Student: The target is an outer membrane protein, or possibly one domain of it: MCNDRYILRVSDKSPMFDWRGWWLLAPMQGLTDVEKEAYVYTKEEIEDSLYLTDNIKNGIFECKLKGEEE

The starting design is a 93-residue minibinder: MSKREEYEALKKEALEKVDALIKELGVKDELELAEALVAYGMGADVAFYIQTLAIRLKNNPNEKVNDVVLKQTRELIEILEEAKAVVEAKMNN

The two are predicted to dock like this:
Amino acid sequence: MCNDRYILRVSDKSPMFDWRGWWLLAPMQGLTDVEKEAYVYTKEEIEDSLYLTDNIKNGIFECKLKGEEE
Amino acid sequence: MSKREEYEALKKEALEKVDALIKELGVKDELELAEALVAYGMGADVAFYIQTLAIRLKNNPNEKVNDVVLKQTRELIEILEEAKAVVEAKMNN
């Protein structure tokens, strides 16, 4: 069925300057500056998190669909 | 207790803990609180979580209360308790 999977990046609009361009690990497990280490979120995991949905809506986190990348 | 009543109690507790940390650290708002918590050694993602949810609680008085909202508010309180312990341990050293 749906195989949508996402990785999340701290955008250049974030007021937390030192982490701009970093990627989210699993919830509460930290951030990484290595994209390949990013935690792969399902759509349900994102939608069940007010923290993630609020920051995505506000442009603080960038949601990238895994598998679109060349 | 109804879900609305439980939420309002959790919200009050969470915001009281946020305000106490802001005062104890001598910062001005939730962003400065997050920055200070990182300086005290908390993970940046934990600090972002605190900032985001505290702002949501303050700015969304008509929140639709469901199980997701309740769960995340309970989690916020647990994380705020951890943040307080970290801050107080560092201040005592």

How does it sit on the target?

Tutor: Mostly through helix 3, which lies against target Met16, Trp19, Met28 and Tyr51 and reaches Asp54. Helix 2 meets target Pro15 and Trp19, while helix 4 covers target Leu50. These structures, and every effect on binding we discuss, come from calculation rather than experiment.

Student: The first step is L31P. Binder Leu31, in helix 2, rests on target Pro15. What happens?

Tutor: Predicted affinity falls sharply, and no reliable binding arrangement emerges. Proline lacks the backbone hydrogen a helix needs, so it probably distorts helix 2.

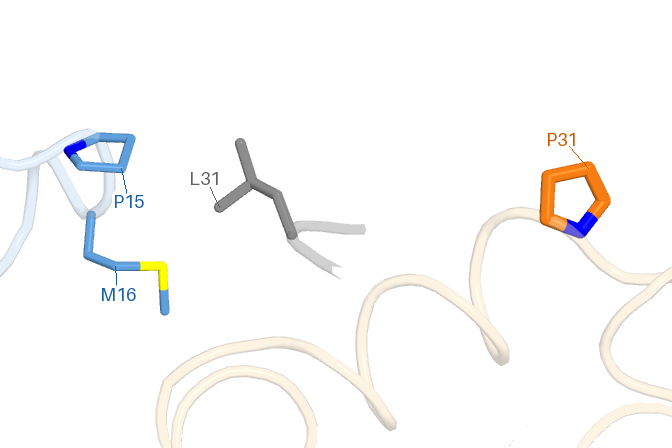
L31P overlaid on the earlier pose near target Pro15 and Met16, with the old side chain gray, the new one orange and target residues blue. These views use one predicted model apiece and draw its polar contacts as dashes; the description keeps to bonds found in a majority of the models.

Student: What about R56D? Binder Arg56, in helix 3, lies against target Leu50 and forms a salt bridge with Asp54.

Tutor: The calculation strongly disfavors it and cannot place the binder with confidence. Aspartate likely turns attraction to target Asp54 into repulsion.

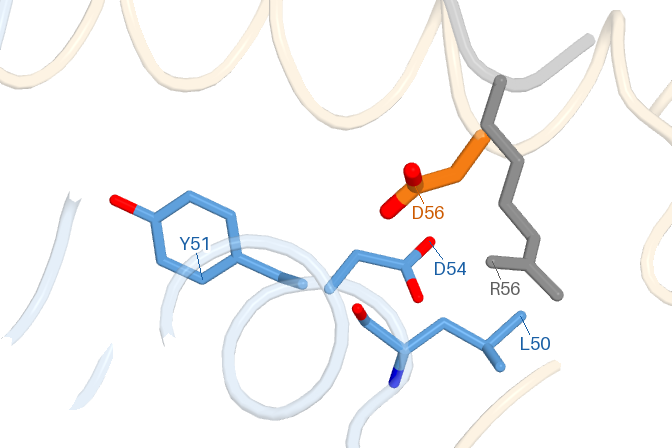
R56D beside target Leu50, Tyr51 and Asp54.

Student: On the same helix, Phe48 touches target Met16 and Tyr51. How does F48M fare?

Tutor: Predicted affinity rises greatly, making this the current lead. Met48 contacts target Met16, Leu31 and Phe61. Its flexible, unbranched chain may settle into this hydrophobic pocket more easily than a rigid phenyl ring.

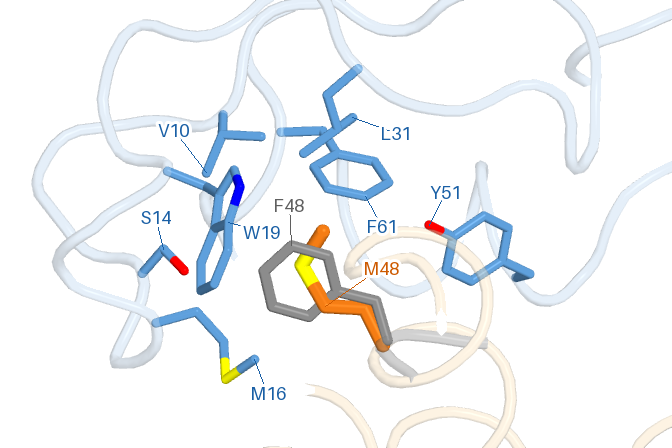
F48M among target Met16, Leu31, Tyr51 and Phe61.

Student: Next, A44Y comes with R56F. In helix 3, Ala44 sits against target Trp19, while Arg56 meets target Leu50 and Asp54.

Tutor: Together they are predicted to impair binding severely, leaving the pose uncertain. Tyrosine may crowd target Trp19, and phenylalanine cannot form a salt bridge, but this step does not separate their effects.

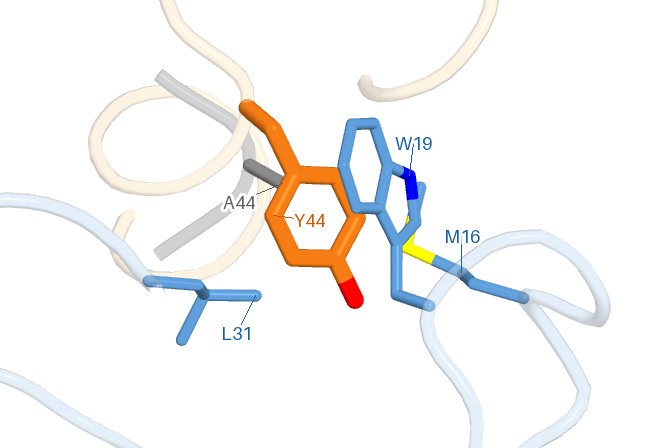
A44Y near target Met16, Trp19 and Leu31.

Student: And E35F with M48W? Glu35, in helix 2, only grazes target Pro15 and Met16, and binder Met48 contacts target Met16, Leu31 and Phe61.

Tutor: Predicted affinity is about unchanged, so the current lead stays. Phe35 rests on target Pro15. Trp48 touches target Pro15, Met16, Tyr51, Ile60 and Phe61 and hydrogen-bonds to Asn55, while binder Ala34 loses target Met16. The cost of accommodating larger rings may offset the added contacts.

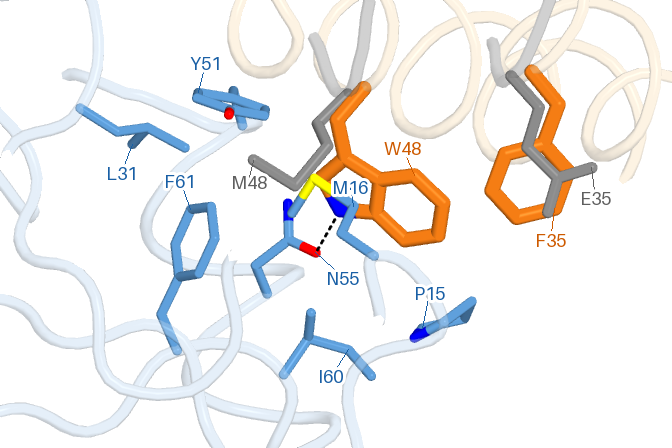
M48W and E35F with target Pro15, Met16, Tyr51, Asn55, Ile60 and Phe61.

Student: What does A44Q do on its own, where the binder's alanine meets target Trp19?

Tutor: It is predicted to diminish binding greatly, with no dependable placement. Both larger residues tried here fit the idea that space beside target Trp19 is tight.

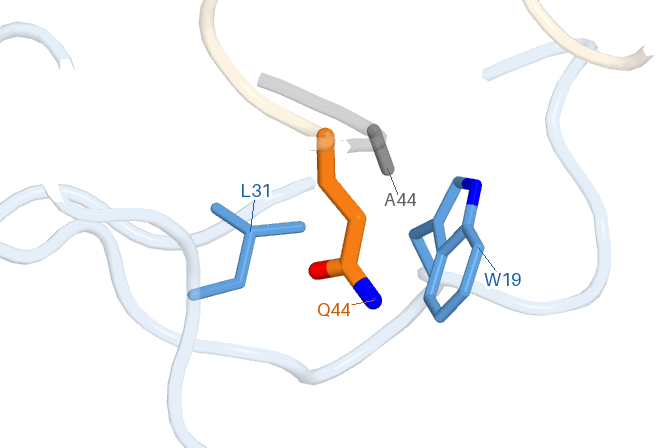
A44Q next to target Trp19 and Leu31.

Student: E63M changes a binder loop glutamate that has no consistent contact with the target. Does it matter?

Tutor: Predicted affinity falls steeply, and the modelled complex becomes unreliable. The contacts do not explain this result.

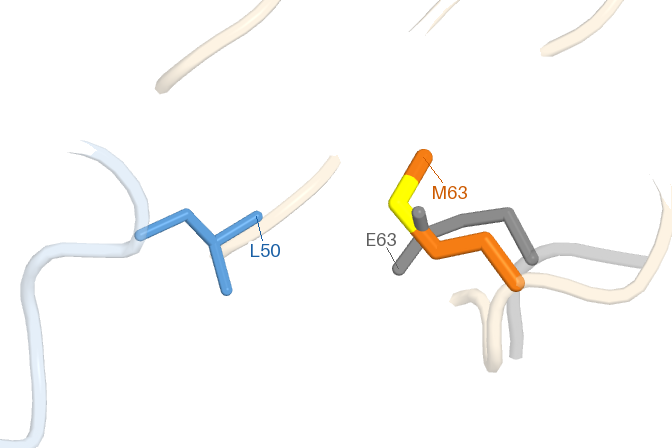
E63M superimposed on the earlier pose, with target Leu50.

Student: How about M48I, replacing the binder methionine that touches target Met16, Leu31 and Phe61?

Tutor: The calculation heavily disfavors it and finds no convincing pose. Isoleucine is shorter and branches next to the backbone, so shape probably matters here as well as hydrophobicity.

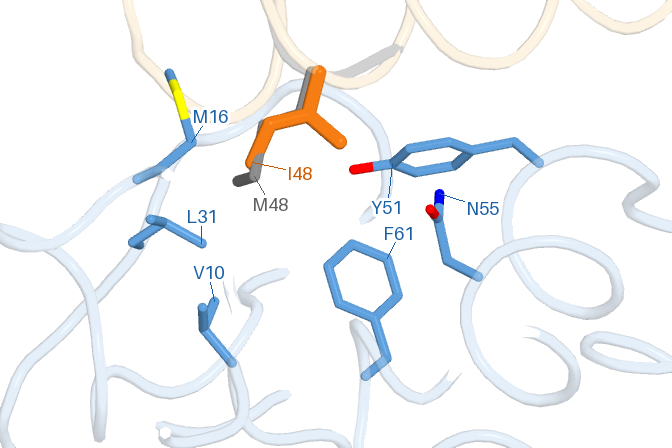
M48I amid target Met16, Leu31, Tyr51 and Phe61.

Student: Asp45, in helix 3, contacts target Met28, Gly30 and Leu31 and hydrogen-bonds to the backbone of Gln29 and Gly30. What follows from D45F?

Tutor: A large fall in predicted affinity, with the binder's position unresolved. Phenylalanine's side chain cannot make those hydrogen bonds and may be too bulky for this target loop.

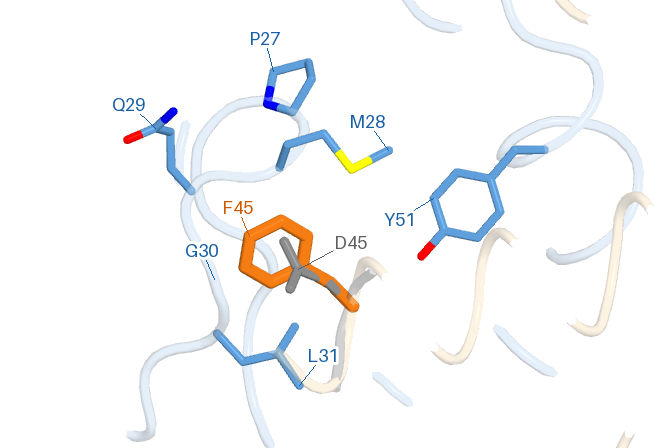
D45F laid over the earlier pose, by target Met28, Gln29, Gly30 and Leu31.

Student: In the current lead, Val38 of helix 2 just brushes target Met16 and Trp19. What about V38S?

Tutor: That substitution is predicted to impair binding. Serine keeps the same marginal contacts, so they explain little, though a polar group may suit these hydrophobic neighbors less well.

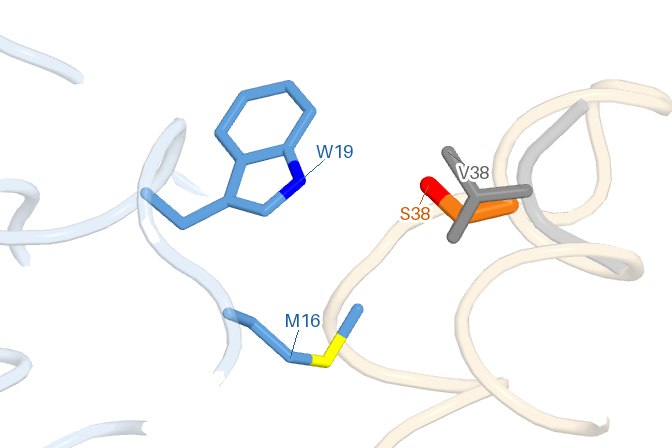
V38S alongside target Met16 and Trp19.

Student: The next step pairs E35D with V68A. Binder Glu35 skims target Pro15 and Met16, and Val68, in helix 4, lightly touches target Asp48.

Tutor: Predicted affinity falls a long way. Asp35 retains only a faint contact with target Met16, and Ala68 has no stable partner. Shortening both side chains may loosen the interface edges, but such light contacts hardly account for so large a loss, and neither substitution is isolated.

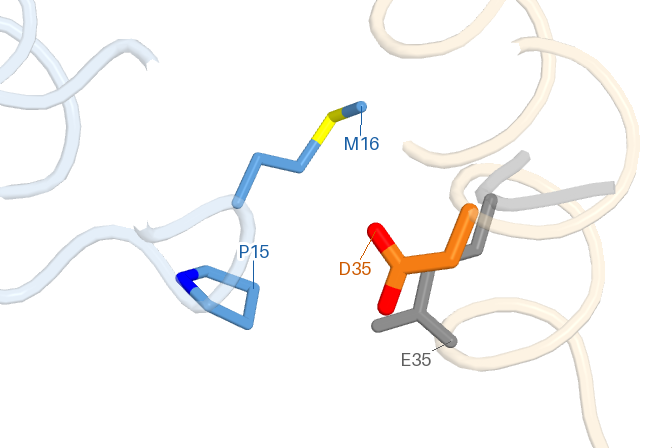
E35D near target Pro15 and Met16.

Student: Tyr49, in helix 3, lies against target Met28 and Tyr51. How does Y49L do?

Tutor: It is predicted to diminish binding severely, and no trustworthy pose results. In this sequence, leucine may cover those target residues less well than the ring, though that is tentative.

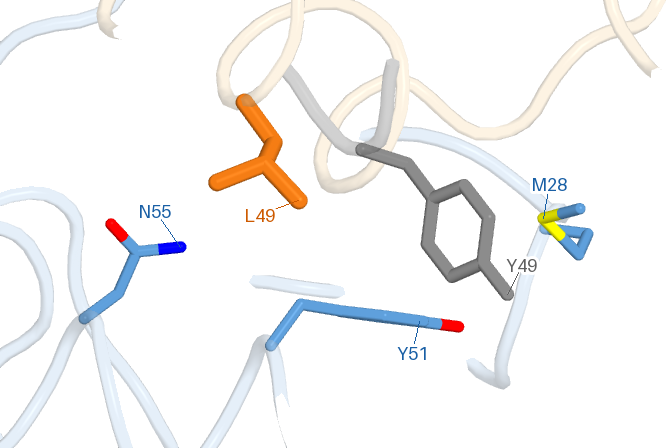
Y49L with target Met28, Tyr51 and Asn55.

Student: And R56P, at the binder arginine that meets target Leu50 and pairs with Asp54?

Tutor: The calculation strongly disfavors it, leaving the docking in doubt. Every replacement tried here removes the salt bridge, a plausible shared cause, and proline may also disrupt helix 3.

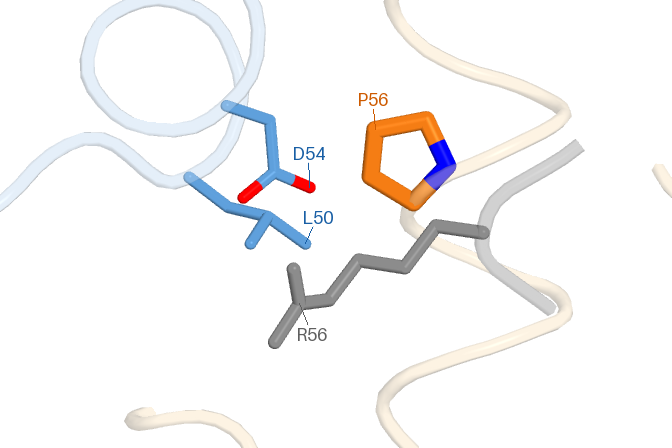
R56P beside target Leu50 and Asp54.

Student: Suppose E35K comes with Y49F. Binder Glu35 is at the fringe of target Pro15 and Met16, and binder Tyr49 rests on target Met28 and Tyr51.

Tutor: The pair is predicted to improve binding and joins F48M in the current lead. Lys35 lies against target Met16, and Phe49 keeps both of tyrosine's partners. Binder Val68 gains target Leu50, while binder Ala34 loses target Met16. Lysine's long hydrocarbon stem and a less polar ring may suit these surfaces, but neither earns the credit alone.

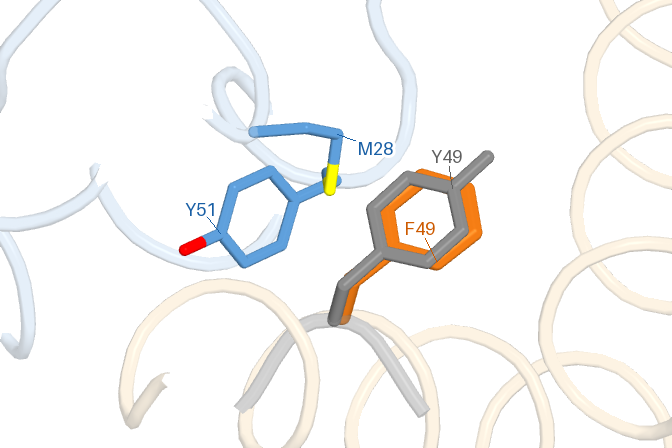
Y49F against target Met28 and Tyr51.

Student: What of T52W with Q72W? Thr52, in helix 3, touches target Tyr51 and hydrogen-bonds to Asn55. Gln72, in helix 4, touches target Ser49 and Leu50 and hydrogen-bonds to the backbone of Leu50 and Tyr51.

Tutor: Predicted affinity falls sharply. Trp52 contacts target Leu50, Tyr51 and Asp54, hydrogen-bonding to the last, and Trp72 touches only target Leu50. The old hydrogen bonds vanish, binder Asp45 and Leu53 lose their links to target Tyr51, and binder Arg56 stops packing against target Asp54. The two bulky rings probably displace their neighbors.

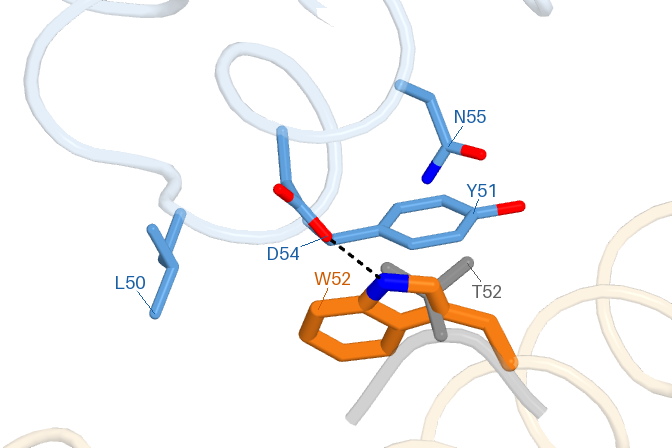
T52W among target Leu50, Tyr51, Asp54 and Asn55.

Student: Then Q72N alone, shortening that binder glutamine bonded to the backbone of target Leu50 and Tyr51?

Tutor: It is predicted to boost binding and is carried into the current lead. Asn72 hydrogen-bonds to the backbone of target Asp48 and Leu50 and still rests on Leu50. The shorter amide may fit this backbone with less flexibility to surrender.

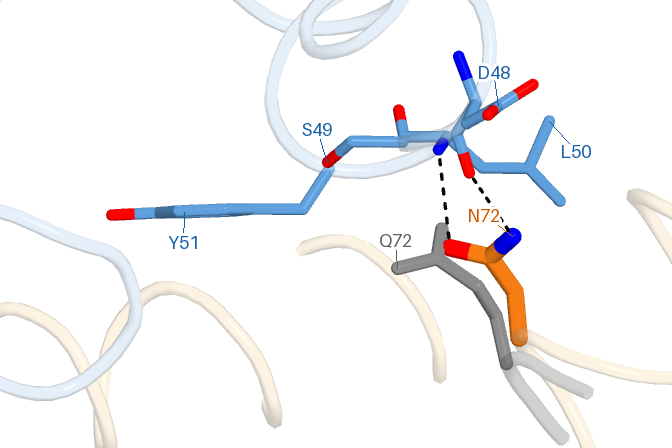
Q72N by target Asp48, Ser49, Leu50 and Tyr51.

Student: Binder Val68 now sits against target Asp48 and Leu50. What does V68E do?

Tutor: Predicted affinity falls. Glu68 still touches target Asp48 but loses Leu50, and the two nearby negative charges likely repel.

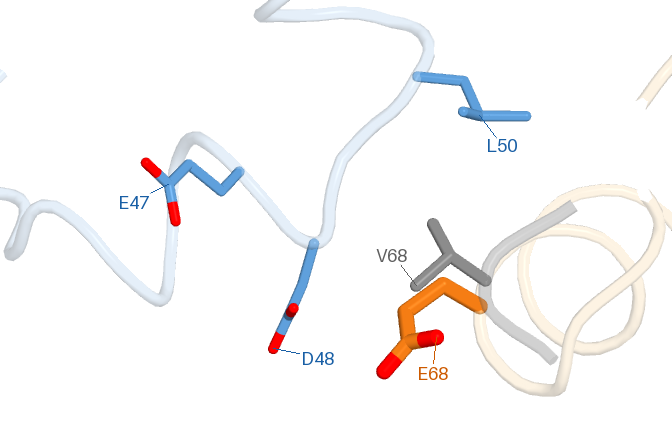
V68E near target Glu47, Asp48 and Leu50.

Student: And F49L, where the binder's phenylalanine covers target Met28 and Tyr51?

Tutor: Predicted affinity holds roughly level, so the current lead keeps Phe49. Leu49 reaches the same target residues, suggesting that a ring is not essential. Leucine fares very differently in the Y49L step, so perhaps binder Lys35 and Asn72, absent there, make this position more tolerant.

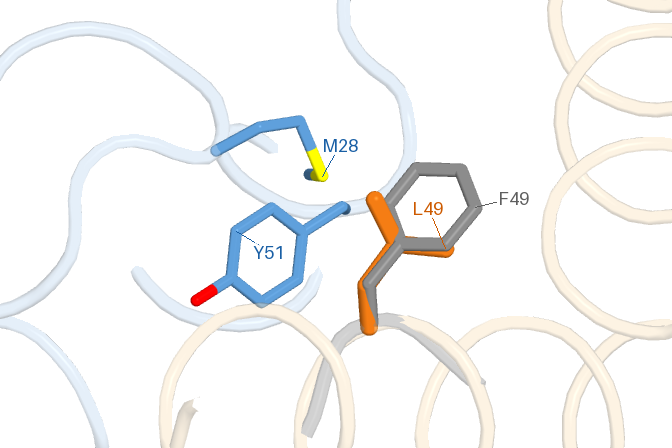
F49L beside target Met28 and Tyr51.

Student: Which design comes out best overall?

Tutor: The one carrying E35K, F48M, Y49F and Q72N. Its predicted affinity is far above the starting design's, and its interface is modelled with confidence. Its sequence is: MSKREEYEALKKEALEKVDALIKELGVKDELELAKALVAYGMGADVAMFIQTLAIRLKNNPNEKVNDVVLKNTRELIEILEEAKAVVEAKMNN

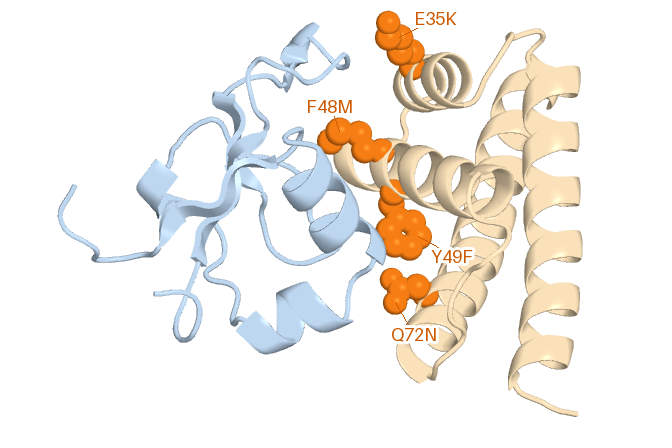
The whole final complex, with the target pale blue, the binder pale orange and side chains that differ from the start as orange spheres.

Student: So what does this target want from a binder?

Tutor: The predictions favor closely fitted hydrophobic contacts along helix 3: a small Ala44 against target Trp19, a flexible Met48 among target Met16, Tyr51 and Phe61, and Phe49 over target Met28 and Tyr51. Leucine does about as well at binder position 49 in the final sequence.

They also favor polar anchors around that core. Binder Asp45 bonds to the backbone of target Gln29 and Gly30, Thr52 to target Asn55, and Asn72 to the backbone of target Asp48 and Leu50, while positively charged Arg56 pairs with target Asp54. At the edges, the preferred binder has nonpolar Leu31, Val38 and Val68, plus Lys35, which is favored together with Phe49.

The calculation argues against prolines in the binder's helices, bulk at 44 or 45, isoleucine at 48, paired tryptophans at 52 and 72, and acidic residues facing target Asp48 or Asp54. It also favors keeping binder Glu63, for reasons the contacts do not reveal.